The target is bS20, a protein of the small ribosomal subunit, here from Synechococcus sp. The site lies on a helical surface that includes Phe36, Ser40, Ile43 and Glu44 in one stretch and Arg85 through Ser97 in another, with adjoining loops.

Target sequence: MANNKSSKKRVEIGERNRLQNKAYKSALRTLMKRCFTACSAYIEAPGDEAKTTLTTSLNAAFSKIDKAVKRGVMHRNAGAHQKSRLSIAVKRAIEPSVS

The binder is a 122-residue nanobody, and its starting sequence is: QVQLQESGGGLVQAGGSLRLSCAASGNLSRVYAMGWYRQAPGKEREFVAGIRNDGKTNYADSVKGRFTISRDNAKNTVYLQMNSLKPEDTAVYYCAVVKYDEYDPYIFYRYWGQGTQVTVSS

Co-folded model of the target and the binder:
């Protein structure tokens, strides 16, 4: 039943795509966590070095999200949501808020 | 929401010491850190010292070794011991509290006191 070359090739392509998507999502989670950690570090001890680390990590996470959307690993709406989440966290860490 | 009252400012000669206090009241849930900032005339507000809810302290390079931040959890009060004061330490000192958001722990809010003047004469 599932012995033809077309069926076997389809199984192999599916497994490669699954592994690539898993690696992408894992890398994205790491970059997002790095950015959130940099936000906490900045709010604890503001300074130029901490701000550079924060902005560098934000840019890295944005780049990875854009690539994930381009590759079809992530829907455009999900990408926009995660970017918004990161942007809000960075804004609150850098800018004072008044209640 | 959060109310902060600084005290302990004043006029002191260079080389002298002052101890600032900041009493926090109101909604103190989800406090992440408390600290001190300062603002000299014509300059931006800058970080001086901070203490996390777990006790870790951080200091600006310009005050390391001269200033010490501490906390009394029973009184919700943070202190700044300022030793070896210099004319460049002259500023309004503001207490700050950092809280994290109720729903997203990666979102922070910073609340300010009204400030206390510290003047260091040469």
């Amino acid at each position: 039943m599932a012995n033809n070359k077309s069926s076997k090739k389809r199984v192999e392509i599916g497994e490669r795509n699954r592994l690539q998507n898993k690696a992408y999502k894992s890398a994205l989670r790491t970059l997002m966590k790095r950015c959130f950690t940099a936000c906490s570090a900045y709010i604890e001890a503001p300074g130029d070095e901490a701000k550079t680390t924060l902005t560098t990590s934000l840019n890295a996470a944005f780049s990875k999200i854009d690539k994930a959307v381009k590759r079809g690993v992530m829907h455009r709406n999900a990408g926009a949501h995660q970017k918004s989440r990161l942007s809000i966290a960075v804004k609150r860490a850098i800018e004072p808020s008044v209640s | 929401q959060v109310q902060l009252q600084e005290s302990g400012g004043g006029l002191v000669q260079a080389g002298g010491s002052l101890r600032l206090s900041c009493a926090a009241s109101g909604n103190l849930s989800r406090v992440y850190a408390m600290g001190w900032y300062r603002q000299a005339p014509g300059k931006e507000r800058e970080f001086v010292a901070g203490i996390r809810n777990d006790g870790k302290t951080n200091y600006a390079d310009s005050v390391k070794g001269r200033f010490t931040i501490s906390r009394d959890n029973a009184k919700n009060t943070v202190y700044l011991q300022m030793n070896s004061l210099k004319p460049e330490d002259t500023a309004v000192y503001y207490c700050a509290v950092v809280k994290y958001d109720e729903y997203d722990p990666y979102i922070f809010y910073r609340y300010w006191g009204q400030g206390t003047q510290v003047t260091v004469s040469s």

Numbering runs sequentially along each chain rather than following an antibody scheme, and every swap is in the nanobody. All structures and binding effects here are computed predictions, not experimental findings.

## Step 1: Position 106

What does Tyr106→Asn do in CDR3, the third binding loop?

Result: Predicted affinity rises, and the swap is kept. Both side chains pack against the target's Phe36, so that contact does not require a ring. Elsewhere, the binder's Phe47 loses touch with the target's Ala45. The contacts alone do not explain the gain.

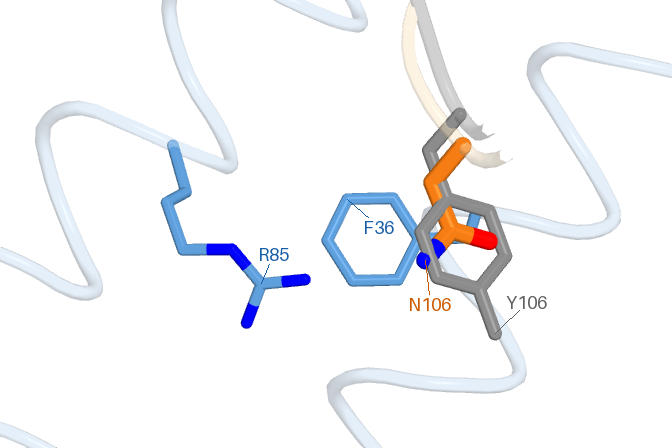
Tyr106→Asn near the target's Phe36 and Arg85, with the old side chain in gray, the new one in orange and target residues in blue. Here and below, any dashes link polar atoms that lie close in one sampled model; the discussion ignores those that don't recur across predictions.

## Step 2: Position 98

How does Val98→Thr fare in CDR3?

Result: It scores far below the best design so far. Valine rests against the target's Ile43, while the variant cannot be placed reliably on the target. Threonine has a similar shape but trades a methyl for a hydroxyl, which probably suits this greasy neighbor poorly.

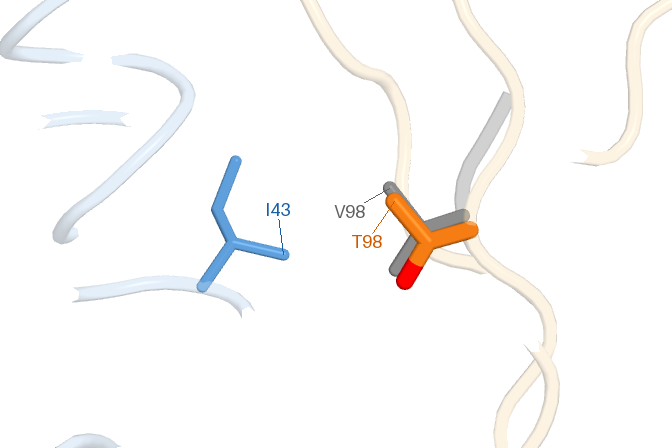
Val98→Thr beside the target's Ile43.

## Step 3: Position 110

What happens with Arg110→Trp, also in CDR3?

Result: The modelled interaction gets stronger, and Trp110 is carried forward. Arginine hydrogen-bonds to the backbone of the target's Ala93, and its own backbone bonds to the target's Ser97. Tryptophan instead lies against the target's Ile43, Glu95 and Pro96 and hydrogen-bonds to the Arg92 backbone. The binder's Phe108 also picks up contact with the target's Ser40. A broad ring that can donate a hydrogen bond seems well suited here.

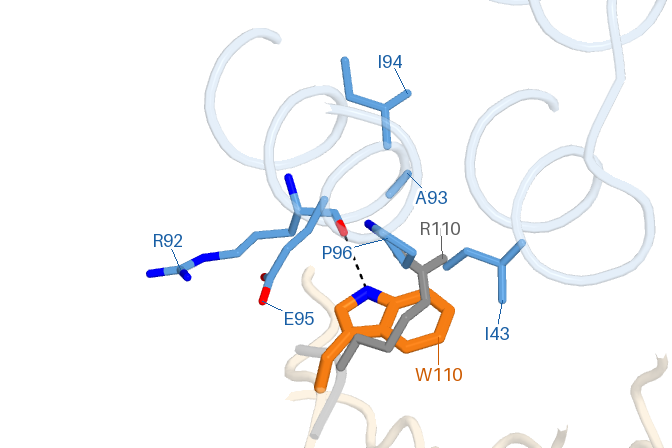
Arg110→Trp among the target's Ile43, Arg92, Ala93, Glu95 and Pro96.

## Step 4: Position 106

What is the effect of a negative charge, through Asn106→Asp?

Result: The variant is predicted to bind worse. Aspartate keeps the contact with the target's Phe36 and even adds a salt bridge to its Arg85. The binder's Asp104 already pairs with that arginine, so a second charge may not repay the cost of shedding its surrounding water.

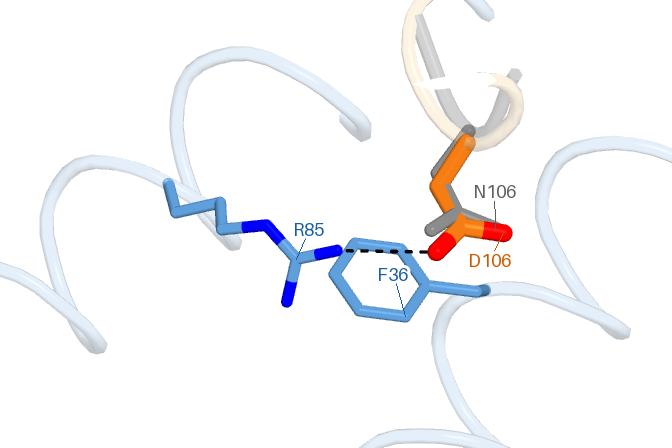
Asn106→Asp near the target's Phe36 and Arg85.

## Step 5: Position 106

And what if the side chain is removed, with Asn106→Gly?

Result: Predicted affinity falls sharply. Where asparagine packs against the target's Phe36, glycine only grazes Phe36 and Ala89. Lost packing is a likely cause, and glycine may also loosen the loop.

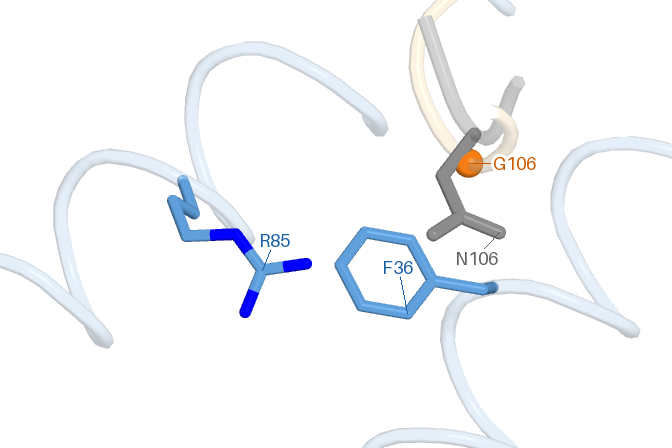
Asn106→Gly with the target's Phe36 and Arg85.

## Step 6: Position 52

How does Arg52→His in CDR2 compare?

Result: The score is essentially unchanged, and Arg52 stays. Both residues pack against the target's Glu44, with histidine making a hydrogen bond in place of arginine's salt bridge. A polar partner may be enough here, even without a full positive charge.

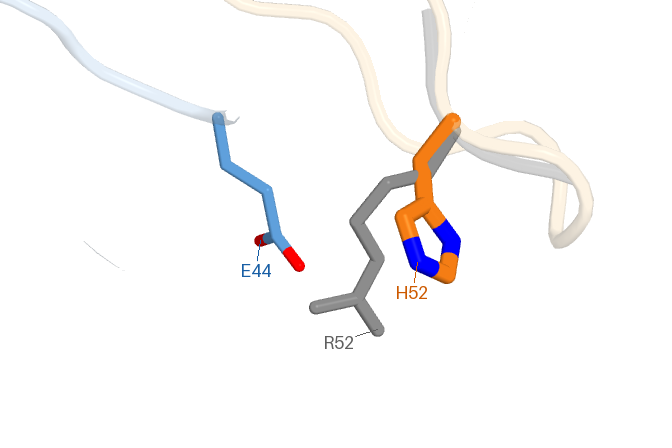
Arg52→His next to the target's Glu44.

## Step 7: Position 108

What does Phe108→Ile do in CDR3?

Result: It is far inferior by the score. Phenylalanine sits against the target's Ser40 and Ile43, whereas the isoleucine variant yields no dependable binding pose. Both residues are hydrophobic, so the reach and flat shape of the ring probably matter.

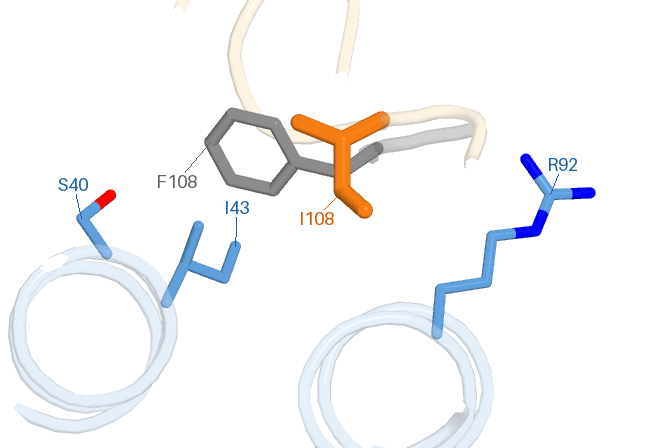
Phe108→Ile near the target's Ser40, Ile43 and Arg92.

## Step 8: Positions 58, 109 and 110

What comes of Asn58→Asp/Tyr109→Ser/Trp110→Tyr, spanning CDR2 and CDR3?

Result: The modelled interaction gets much weaker, and the pose becomes uncertain. Beforehand, Asn58 hydrogen-bonds to the backbone of the target's Glu44, Tyr109 packs against the target's Arg92, and Trp110 covers the patch described in step 3. Aspartate could repel Glu44, and the other swaps shrink their side chains, but no single change can be blamed.

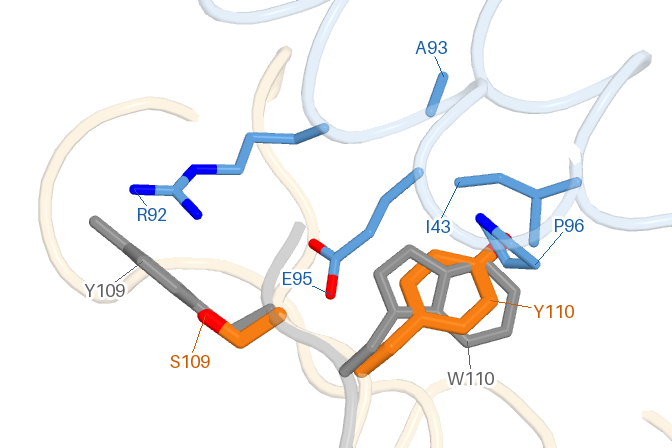
Trp110→Tyr and Tyr109→Ser laid onto the earlier design's pose, near the target's Ile43, Arg92, Glu95 and Pro96.

## Step 9: Position 107

How does the design respond to Ile107→Lys in CDR3?

Result: It is predicted to bind far worse. Isoleucine nestles against the target's Ile88 and Ala89, and with lysine no convincing complex emerges. A positive charge is probably unwelcome on this nonpolar patch, which is flanked by the target's Arg85 and Arg92.

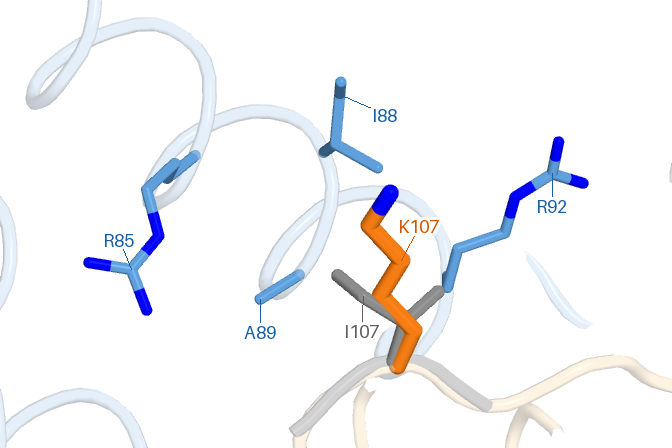
Ile107→Lys among the target's Arg85, Ile88, Ala89 and Arg92.

## Step 10: Positions 58, 108 and 110

What about Asn58→Leu/Phe108→Tyr/Trp110→Phe, again across CDR2 and CDR3?

Result: The combination scores far below the best design so far, with no trustworthy pose. Leu58 and Phe110 lack the side-chain donors available for hydrogen bonds to the target's backbone at Glu44 and Arg92. Tyr108 adds a hydroxyl to the ring that met the target's Ser40 and Ile43. Any of these could contribute.

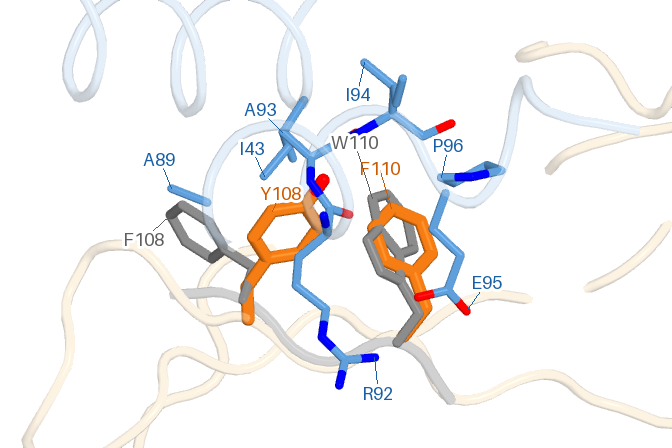
Trp110→Phe and Phe108→Tyr laid onto the earlier design's pose, near the target's Ile43, Ala89, Arg92 and Pro96.

## Step 11: Position 106

What does a longer amide do, with Asn106→Gln?

Result: Predicted affinity falls. Glutamine packs against the target's Phe36 as asparagine does, so the contacts offer no clear reason. Taken with tyrosine, aspartate and glycine, it suggests a preference for a compact, uncharged side chain that still reaches Phe36.

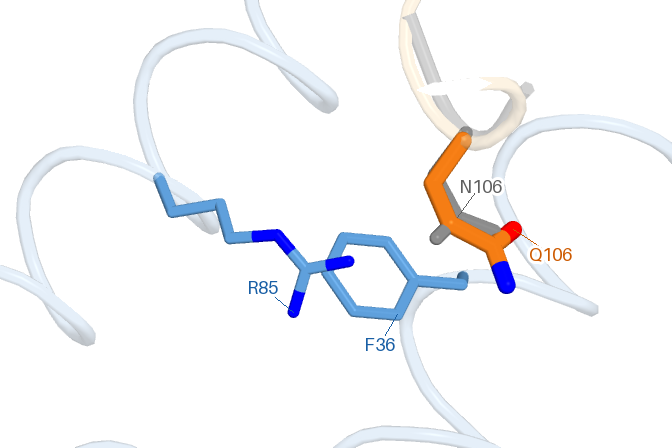
Asn106→Gln near the target's Phe36 and Arg85.

## Step 12: Position 108

How does a larger ring fare, with Phe108→Trp?

Result: The variant is inferior by the score, though less so than the isoleucine one. Tryptophan keeps the packing against the target's Ser40 and Ile43. An aromatic ring seems to preserve the pose, with phenylalanine perhaps the closer fit.

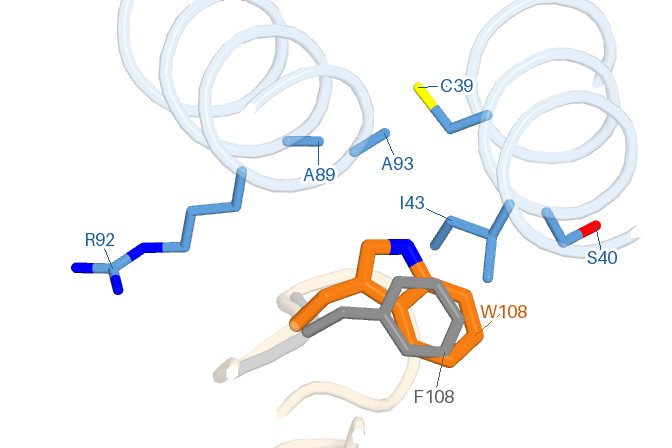
Phe108→Trp among the target's Ser40, Ile43, Ala89 and Arg92.

## Step 13: Position 109

What is the effect of Tyr109→Thr in CDR3?

Result: The design is predicted to bind better, and Thr109 is adopted. Tyrosine packs against the target's Arg92, while threonine hydrogen-bonds to it. Two other hydrogen bonds appear, from the backbone of the binder's Phe108 to that same arginine and from framework residue Trp112 to the target's Glu95. The smaller side chain may let this stretch settle into better polar contact.

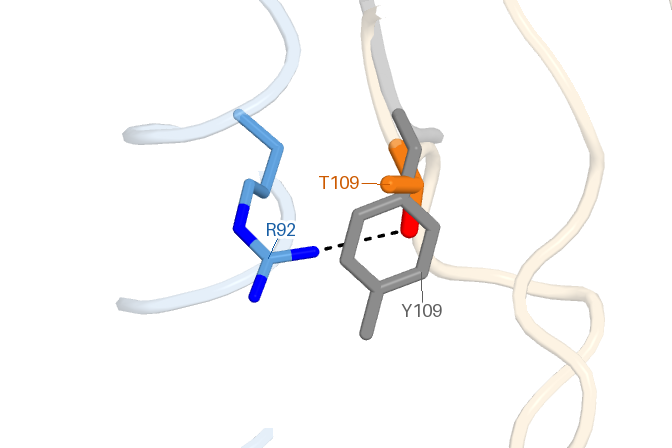
Tyr109→Thr beside the target's Arg92.

## Step 14: Position 104

What happens when Asp104→Asn removes a charge from CDR3?

Result: The modelled interaction gets weaker. Aspartate forms a salt bridge with the target's Arg85, but asparagine holds no lasting contact with the target. Since the two are nearly the same shape, the charge is probably what counts.

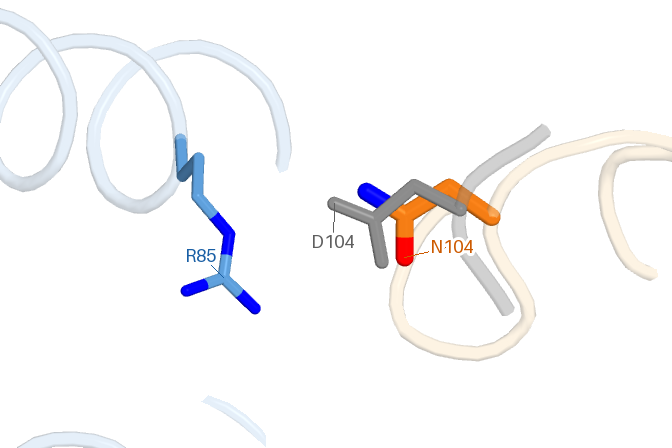
Asp104→Asn near the target's Arg85.

## Step 15: Position 105

How does the neighboring swap, Pro105→Asp, compare?

Result: It scores about level with the best design so far and is not kept. Neither residue touches the target consistently, which fits the lack of effect.

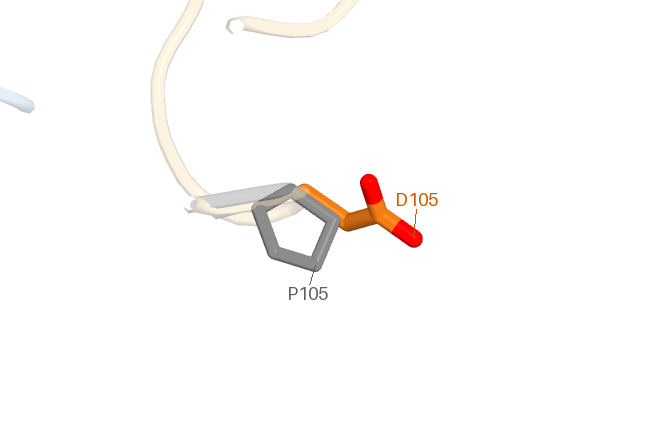
Pro105→Asp, with no target residue close enough to be drawn.

## Step 16: Positions 57, 100 and 105

What comes of Thr57→Ile/Tyr100→Arg/Pro105→Asp, one swap in CDR2 and two in CDR3?

Result: Predicted affinity rises, and all three are kept. None of these positions makes steady contact with the target before or after. However, the binder's Tyr32 gains packing against the target's Ser40, and its Lys56 forms a salt bridge with the target's Glu44. The effect may be indirect, through loop shape. Pro105→Asp makes little difference alone, but the credit within this trio cannot be assigned.

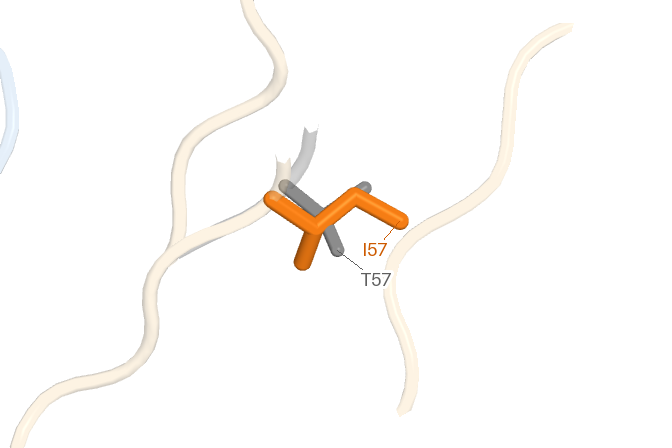
Thr57→Ile, with no target residue close enough to be drawn.

## The resulting design

The best design overall comes from step 16 and carries Thr57→Ile/Tyr100→Arg/Pro105→Asp/Tyr106→Asn/Tyr109→Thr/Arg110→Trp. It scores far above the starting nanobody, and its interface is predicted with confidence.

Final sequence: QVQLQESGGGLVQAGGSLRLSCAASGNLSRVYAMGWYRQAPGKEREFVAGIRNDGKINYADSVKGRFTISRDNAKNTVYLQMNSLKPEDTAVYYCAVVKRDEYDDNIFTWYWGQGTQVTVSS

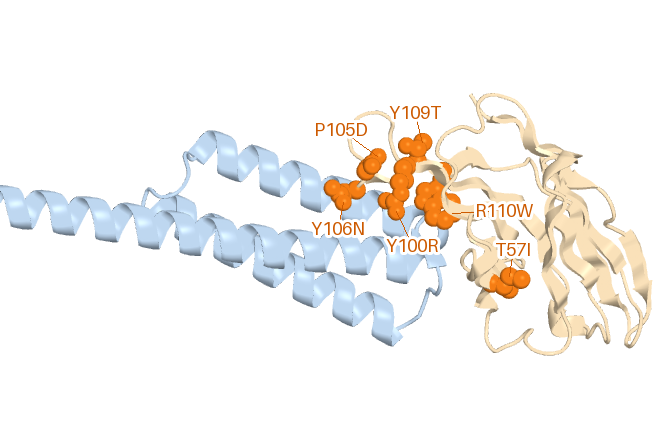
The whole final complex, with the target in pale blue, the binder in pale orange and side chains that differ from the start as orange spheres.

## What this target wants

The predictions favor a hydrophobic center supplied by CDR3. The binder's Val98, Phe108 and Trp110 gather around the target's Ile43, with Trp110 extending to Pro96 and bonding to the Arg92 backbone. The binder's Ile107 covers the target's Ile88 and Ala89.

Around that center, they favor specific polar partners: a negative charge at binder position 104 for the target's Arg85, threonine at 109 for Arg92, and compact, neutral asparagine at 106 against Phe36. The target's Glu44 is met by the binder's Tyr32, Arg52, Lys56 and Asn58, with histidine tolerated at 52.

The predictions argue against a hydroxyl at binder position 98, lysine at 107, isoleucine or tryptophan at 108, and losing the charge at 104. At 106, glycine, aspartate, glutamine and tyrosine all score below asparagine, and the aspartate case shows that an extra salt bridge does not guarantee stronger predicted binding.